Researcher: The target is the CMP/dCMP-type deaminase domain of Bacillus subtilis ComE operon protein 2.

Target sequence: SWNQYFMAQSHLLALRSTCPRLSVGATIVRDKRMIAGGYNGSIAGGVHCADEGCLMIDDHCARTIHAEMNAILQCSKFGVPTDGAEIYVTHYPCIQCCKSIIQAGIKTVYYAEDYKTHPYAQELFEQA

Starting minibinder: MTKVKIYNPDDGIDEMSDEEYEEIYNLLKANLREYLTEAFNKIFDNGGSVEDPYRLFRKFFYKLRYYKFLRNILTEAFSEVLKEVLARR

Backbone model:
């Protein structure tokens, strides 16, 4: 099915990640079409974790932008609406990405694996 | 309400028709081949050896360790692209 394609594509995008701790990929889909994709990585022109190591804050690398956020920002940069869309992410979103996903109007989150899944993120999705 | 559903890249493969399977497999392989071609050319343009692509393969193969479908795609794409890139040099 096309759900399998979009989740598989997210995993292939994750391979591009330079984060030594975890490779995450995400695709945003609207009306059965992929409208954005992303993987976790440093900002354009910034330092990569592979080059200078992770800048760890609370057991997370602060140097990188998460795959979900990069995908949402790609939509913003190119003027593509995310309201009513679906997101396919390789790992359960962190609290901050959960907030961003909700505020972007994304209605369905598909994930393949848990990684430091926080109860508050689960609660936020249920409340939304 | 935001729905949250677990779904991994191997779900539903056995339920695909042969035509759907081939279409999805080839689309994913083409995307991966494009990335690998760029990556291998960059390696060799910067003075790398054939050992560097194999190191990348081992890294990617481990990252996809839970997903047989994707590992098959990676193995085939890697072999084809490495051969093609080396033949052009």
């Amino acid at each position: 099915s096309w759900n399998q394609y979009f989740m598989a594509q997210s995993h292939l995008l994750a391979l591009r990640s330079t984060c030594p701790r975890l490779s995450v990929g995400a695709t945003i889909v609207r009306d059965k079409r992929m409208i954005a994709g992303g993987y976790n990585g440093s900002i354009a022109g910034g330092v990569h974790c592979a080059d200078e190591g992770c800048l760890m804050i609370d057991d997370h690398c602060a140097r990188t932008i998460h795959a979900e956020m990069n995908a949402i920002l790609q939509c913003s940069k190119f003027g593509v609406p995310t309201d009513g869309a679906e997101i396919y992410v390789t790992h359960y979103p962190c609290i901050q990405c959960c907030k961003s996903i909700i505020q972007a109007g994304i209605k369905t989150v598909y994930y393949a694996e848990d990684y430091k899944t926080h109860p508050y993120a689960q609660e936020l999705f249920e409340q939304a | 309400m935001t729905k949250v559903k677990i779904y991994n890249p191997d779900d539903g493969i056995d339920e695909m028709s042969d035509e759907e399977y081939e279409e999805i497999y080839n689309l994913l392989k083409a995307n991966l081949r494009e990335y690998l071609t760029e990556a291998f050319n960059k390696i060799f343009d910067n003075g790398g050896s054939v050992e560097d692509p194999y190191r990348l393969f081992r890294k990617f193969f481990y990252k996809l360790r839970y997903y047989k479908f994707l590992r098959n795609i990676l193995t085939e794409a890697f072999s084809e692209v490495l051969k093609e890139v080396l033949a052009r040099r």

Modeller: All structures and mutation effects here are computed predictions, not measurements.

Researcher: Does I13N+N31S+F69H disrupt the binder's association with the target?

Modeller: Yes, predicted association is severely disrupted. Binder N31 hydrogen-bonds to target Y5 and Q9, which the shorter serine apparently cannot reach. F69H gives up packing against target Q4, while I13N stays peripheral. The starting sequence remains the working design.

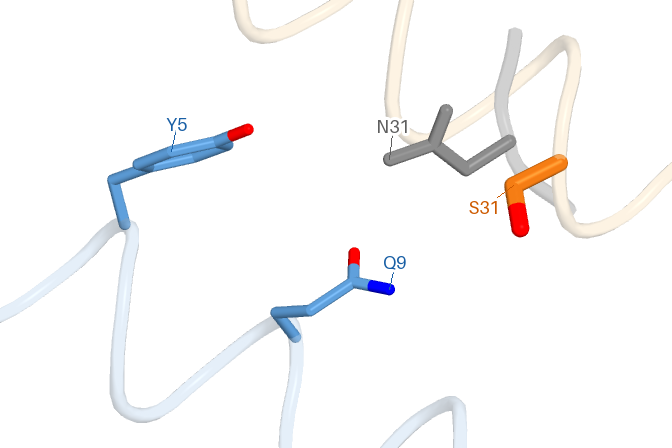
N31S beside target Y5 and Q9, with the old side chain gray, the new one orange and target residues blue. Each close-up shows one of several predicted models, with close polar atoms joined by dashes; the text goes by what most predictions agree on, which may be fewer bonds.

Researcher: Would Y7T+P9S+L27F bind weaker than the working design, or stronger?

Modeller: Weaker, the prediction says. Y7T keeps its backbone bond to target Y111 but loses S1, Q4 and M7. P9S stops packing against target M7, A8 and H11, and L27F trades target W2 and Y5 for M34. Thinner coverage of the target's first helix may be responsible.

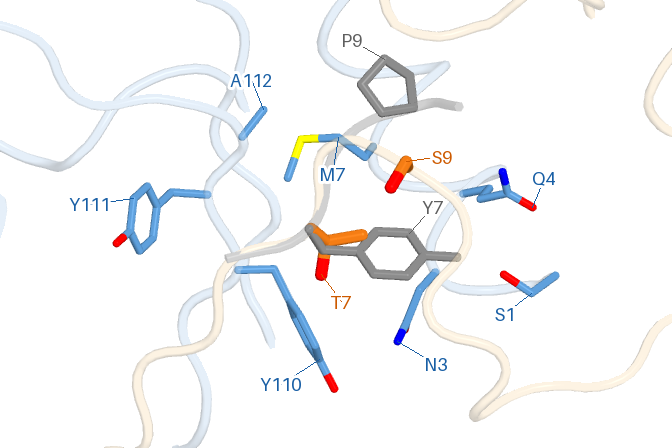
Y7T and P9S near target N3, Q4, M7, Y110 and Y111.

Researcher: Up, down or flat: how does Y7Q+L28T affect binding?

Modeller: Far down, as modelled. Binder L28 nestles against target Y5, A8, Q9 and L12; threonine only hydrogen-bonds to Q9. The binder shifts, with its Q7 engaging only the target strand. Losing leucine's hydrophobic bulk is a plausible cause, though neither mutation is isolated.

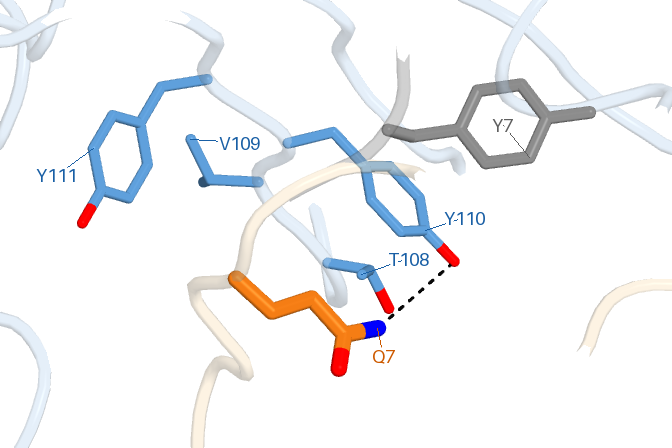
Y7Q by target V109, Y110 and Y111, with the old binder overlaid on the new pose.

Researcher: How does I6K+N31S+K63L change affinity?

Modeller: It lowers predicted affinity. I6K adds a salt bridge to target D114, but N31S again forfeits its hydrogen bonds. K63L exchanges a hydrogen bond to target S23 for packing against H11, and the binder repositions.

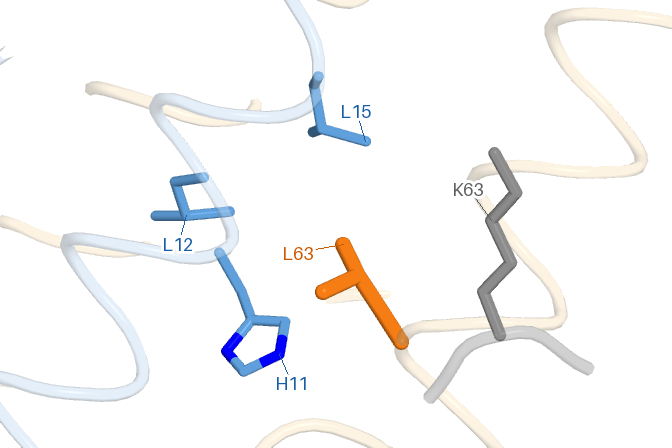
K63L by target H11, L12 and L15, with the old binder overlaid on the new pose.

Researcher: Does M1L+P9R+L27V hurt or help binding?

Modeller: It is predicted to hurt badly. P9R keeps a backbone bond to target Q4 but loses M7, A8 and H11, a patch that may suit a compact ring better. L27V withdraws from target W2 and Y5, while M1L gains packing against target A128.

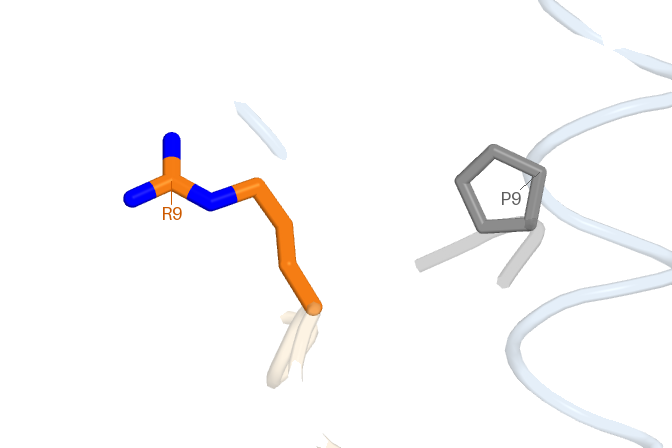
P9R, with the old binder overlaid on the new pose.

Researcher: Does I6S+K63L+F69T disrupt association?

Modeller: Yes, modelled association is disrupted. I6S still touches target Y111, and F69T hydrogen-bonds to target Q4 instead of packing there. K63L again loses target S23 as the pose moves, suggesting that lysine helps position the binder.

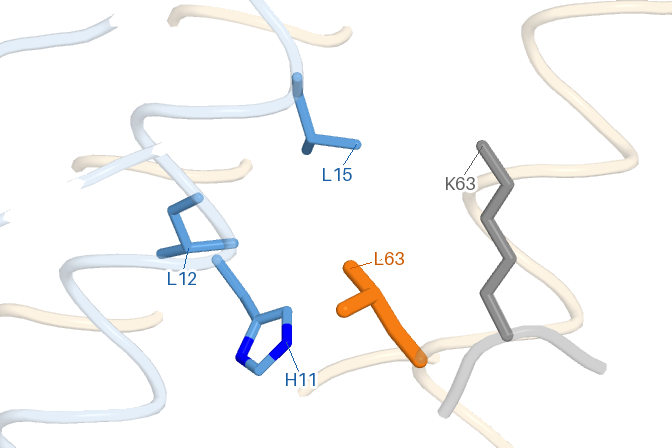
K63L near target H11, L12 and L15, with the old binder superimposed on the new pose.

Researcher: Would T2I+A39Q+K63L bind weaker or stronger?

Modeller: Much weaker, by prediction. T2I spreads onto target I106, K107 and V109 but loses its backbone bond to A128. Binder position 39 makes no lasting contact either way. Once more, K63L comes with a lost bond to target S23 and a displaced binder.

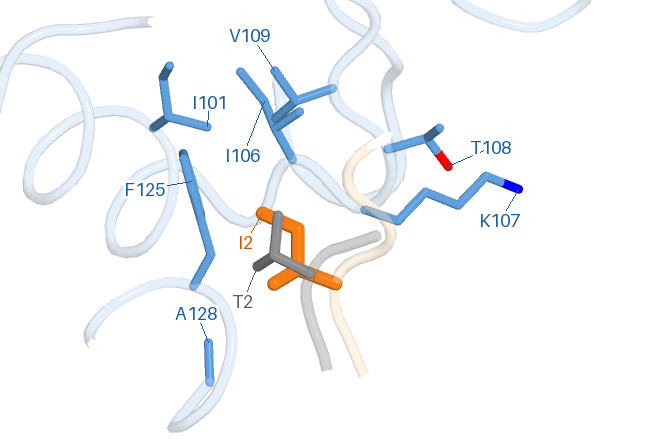
T2I among target I106, K107, V109, F125 and A128.

Researcher: Up, down or flat for I6W+E20P+Y35E?

Modeller: Predicted binding goes down. I6W adds contact with target A112, and Y35E forms a salt bridge with target R16. However, E20P removes a hydrogen bond to target S1, and binder P9 loses its hold on target Q4, M7 and A8. Proline may also unsettle the binder's first helix.

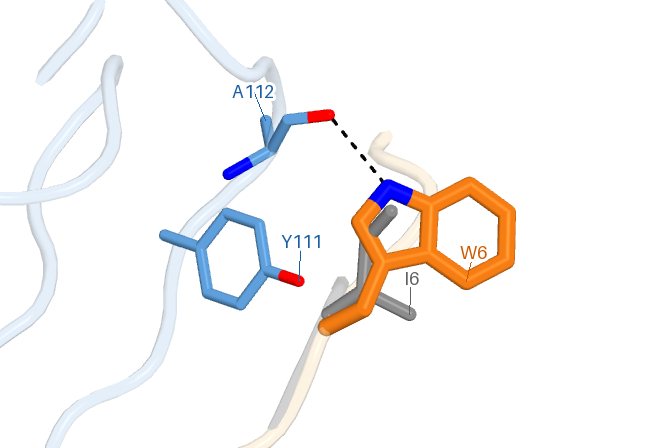
I6W beside target Y111 and A112.

Researcher: How does T2V+Y7Q+D14E change affinity?

Modeller: It raises predicted affinity, and this becomes the working design. T2V keeps packing against target F125 and moves its backbone bond from A128 to F125. Y7Q retains tyrosine's packing despite losing hydrogen bonds to target S1 and Q4, while D14E has no steady contact. Valine may suit the aromatic neighbour, but no mutation earns sole credit. Glutamine's acceptance here points to L28T as the earlier problem.

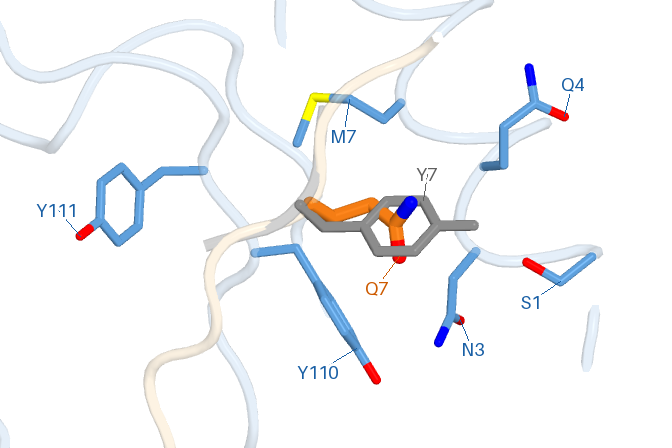
Y7Q amid target S1, N3, Q4, M7, Y110 and Y111.

Researcher: Does V2I+I6K+Q7Y hurt or help?

Modeller: Neither; computed binding is about equal, so the working design stands. Q7Y restores those hydrogen bonds and I6K pairs with target D114, while V2I packs more widely but loses the backbone bond to target F125. The changes may cancel.

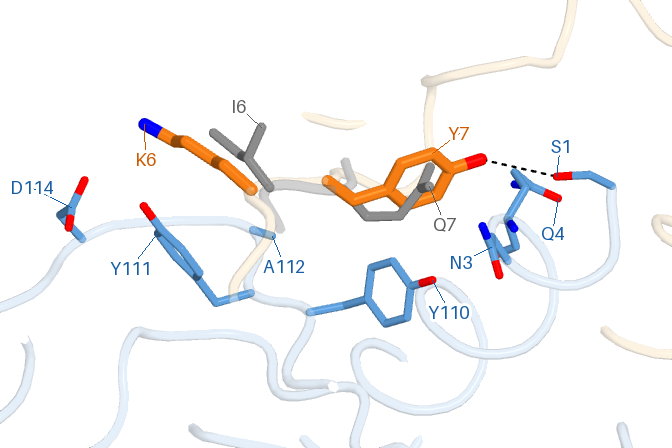
Q7Y and I6K near target S1, Q4, Y111 and D114.

Researcher: Does M1G+N31T+A39R disrupt association?

Modeller: No, predicted association improves slightly, and all three carry forward. N31T keeps the hydrogen bond to target Q9 and adds packing against L12, plausibly through its methyl group. M1G sheds contact with target E126 but retains the backbone bond to A128. A39R finds no steady partner.

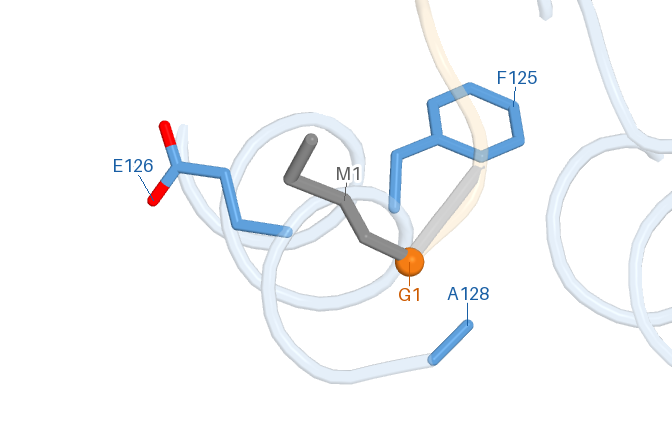
M1G beside target F125, E126 and A128.

Researcher: Would I6F+T31D bind weaker or stronger?

Modeller: Weaker is the expectation, so it is dropped. I6F adds target A112 to its Y111 contact. T31D still bonds to target Q9 but no longer packs against Q9 or L12; a charge beside that leucine may be unfavorable.

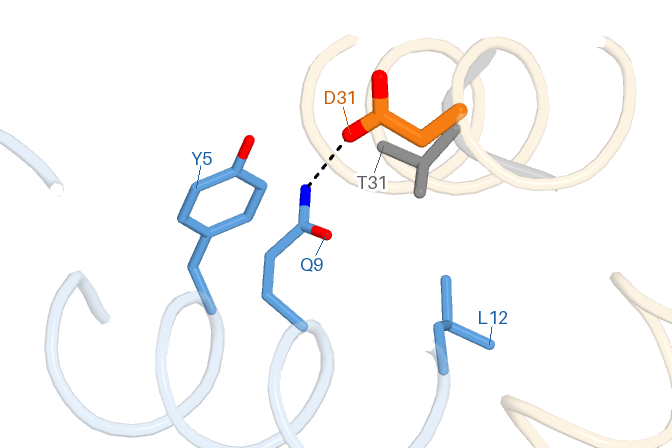
T31D near target Y5, Q9 and L12.

Researcher: Up, down or flat for I6Q+K59I?

Modeller: Slightly up in predicted binding, making this the working design. I6Q still lies against target Y111 and adds a hydrogen bond to the A112 backbone. That could explain the gain, although K59I, without steady target contact before or after, might contribute indirectly.

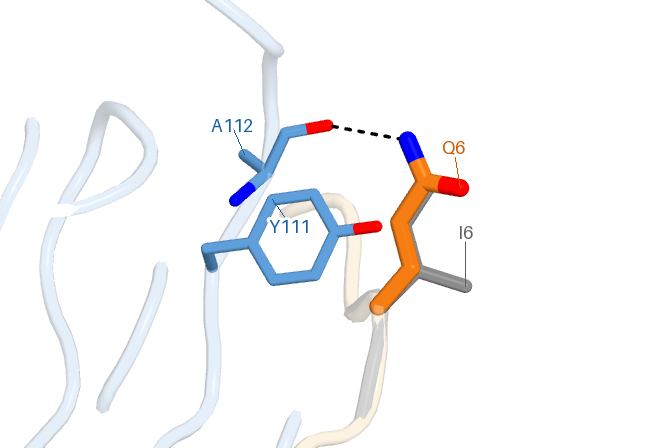
I6Q beside target Y111 and A112.

Researcher: How does N8L+I24Y+Y66K change affinity?

Modeller: Predicted affinity is roughly unchanged, so the variant is not kept. N8L settles against target A112, I24Y turns glancing contact into packing with target Q4 and Y5, and Y66K adds a salt bridge to target E113. Meanwhile, binder Q7 and P9 lose interactions with target Q4, and binder E20 with target S1, perhaps offsetting those gains.

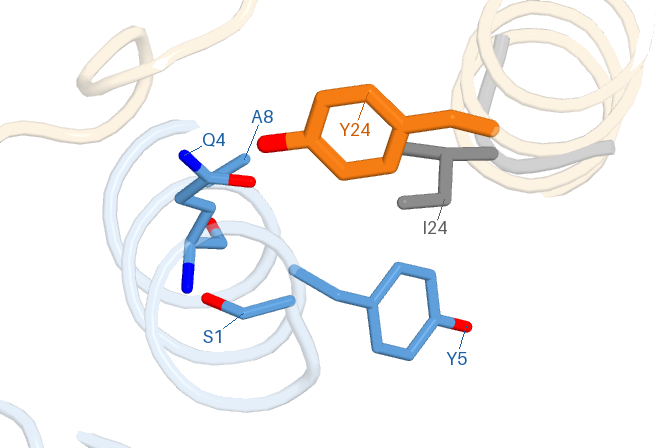
I24Y near target S1, Q4, Y5 and A8.

Researcher: Which design comes out best overall?

Modeller: The one carrying M1G+T2V+I6Q+Y7Q+D14E+N31T+A39R+K59I. It is predicted to bind far better than the start, with a confidently modelled interface.

Final sequence: GVKVKQQNPDDGIEEMSDEEYEEIYNLLKATLREYLTERFNKIFDNGGSVEDPYRLFRIFFYKLRYYKFLRNILTEAFSEVLKEVLARR

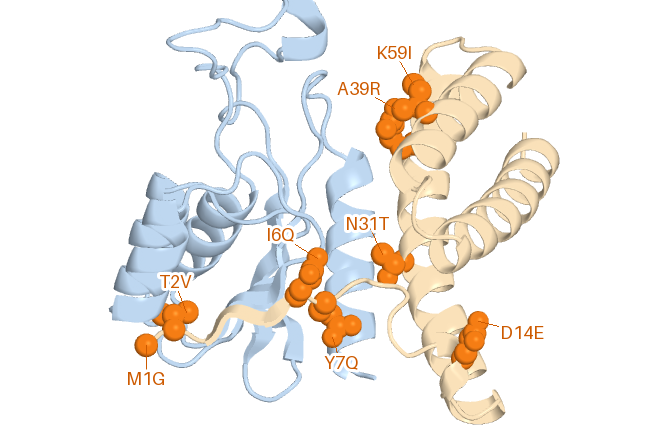
The final complex, target pale blue and binder pale orange, with side chains that differ from the start as orange spheres.

Researcher: What does this target want from a binder?

Modeller: The predictions favor backbone pairing of binder residues 3 to 7 with target K107, V109 and Y111, with nonpolar binder V2 and V4 against target F125. Glutamine suits binder positions 6 and 7, though tyrosine also serves at 7.

Along the target's first helix, they favor hydrophobic cover from binder P9, L27, L28, L32, F60 and L64. Binder position 31 does best with a neutral side chain that hydrogen-bonds to target Q9 and reaches L12, and position 63 with lysine bonding to target S23.

They disfavor replacing binder P9 or L27, and placing proline at 20, threonine at 28, serine or aspartate at 31, or leucine at 63. Extra salt bridges never accompany a predicted improvement. Since every variant combines mutations, these individual preferences remain inferences.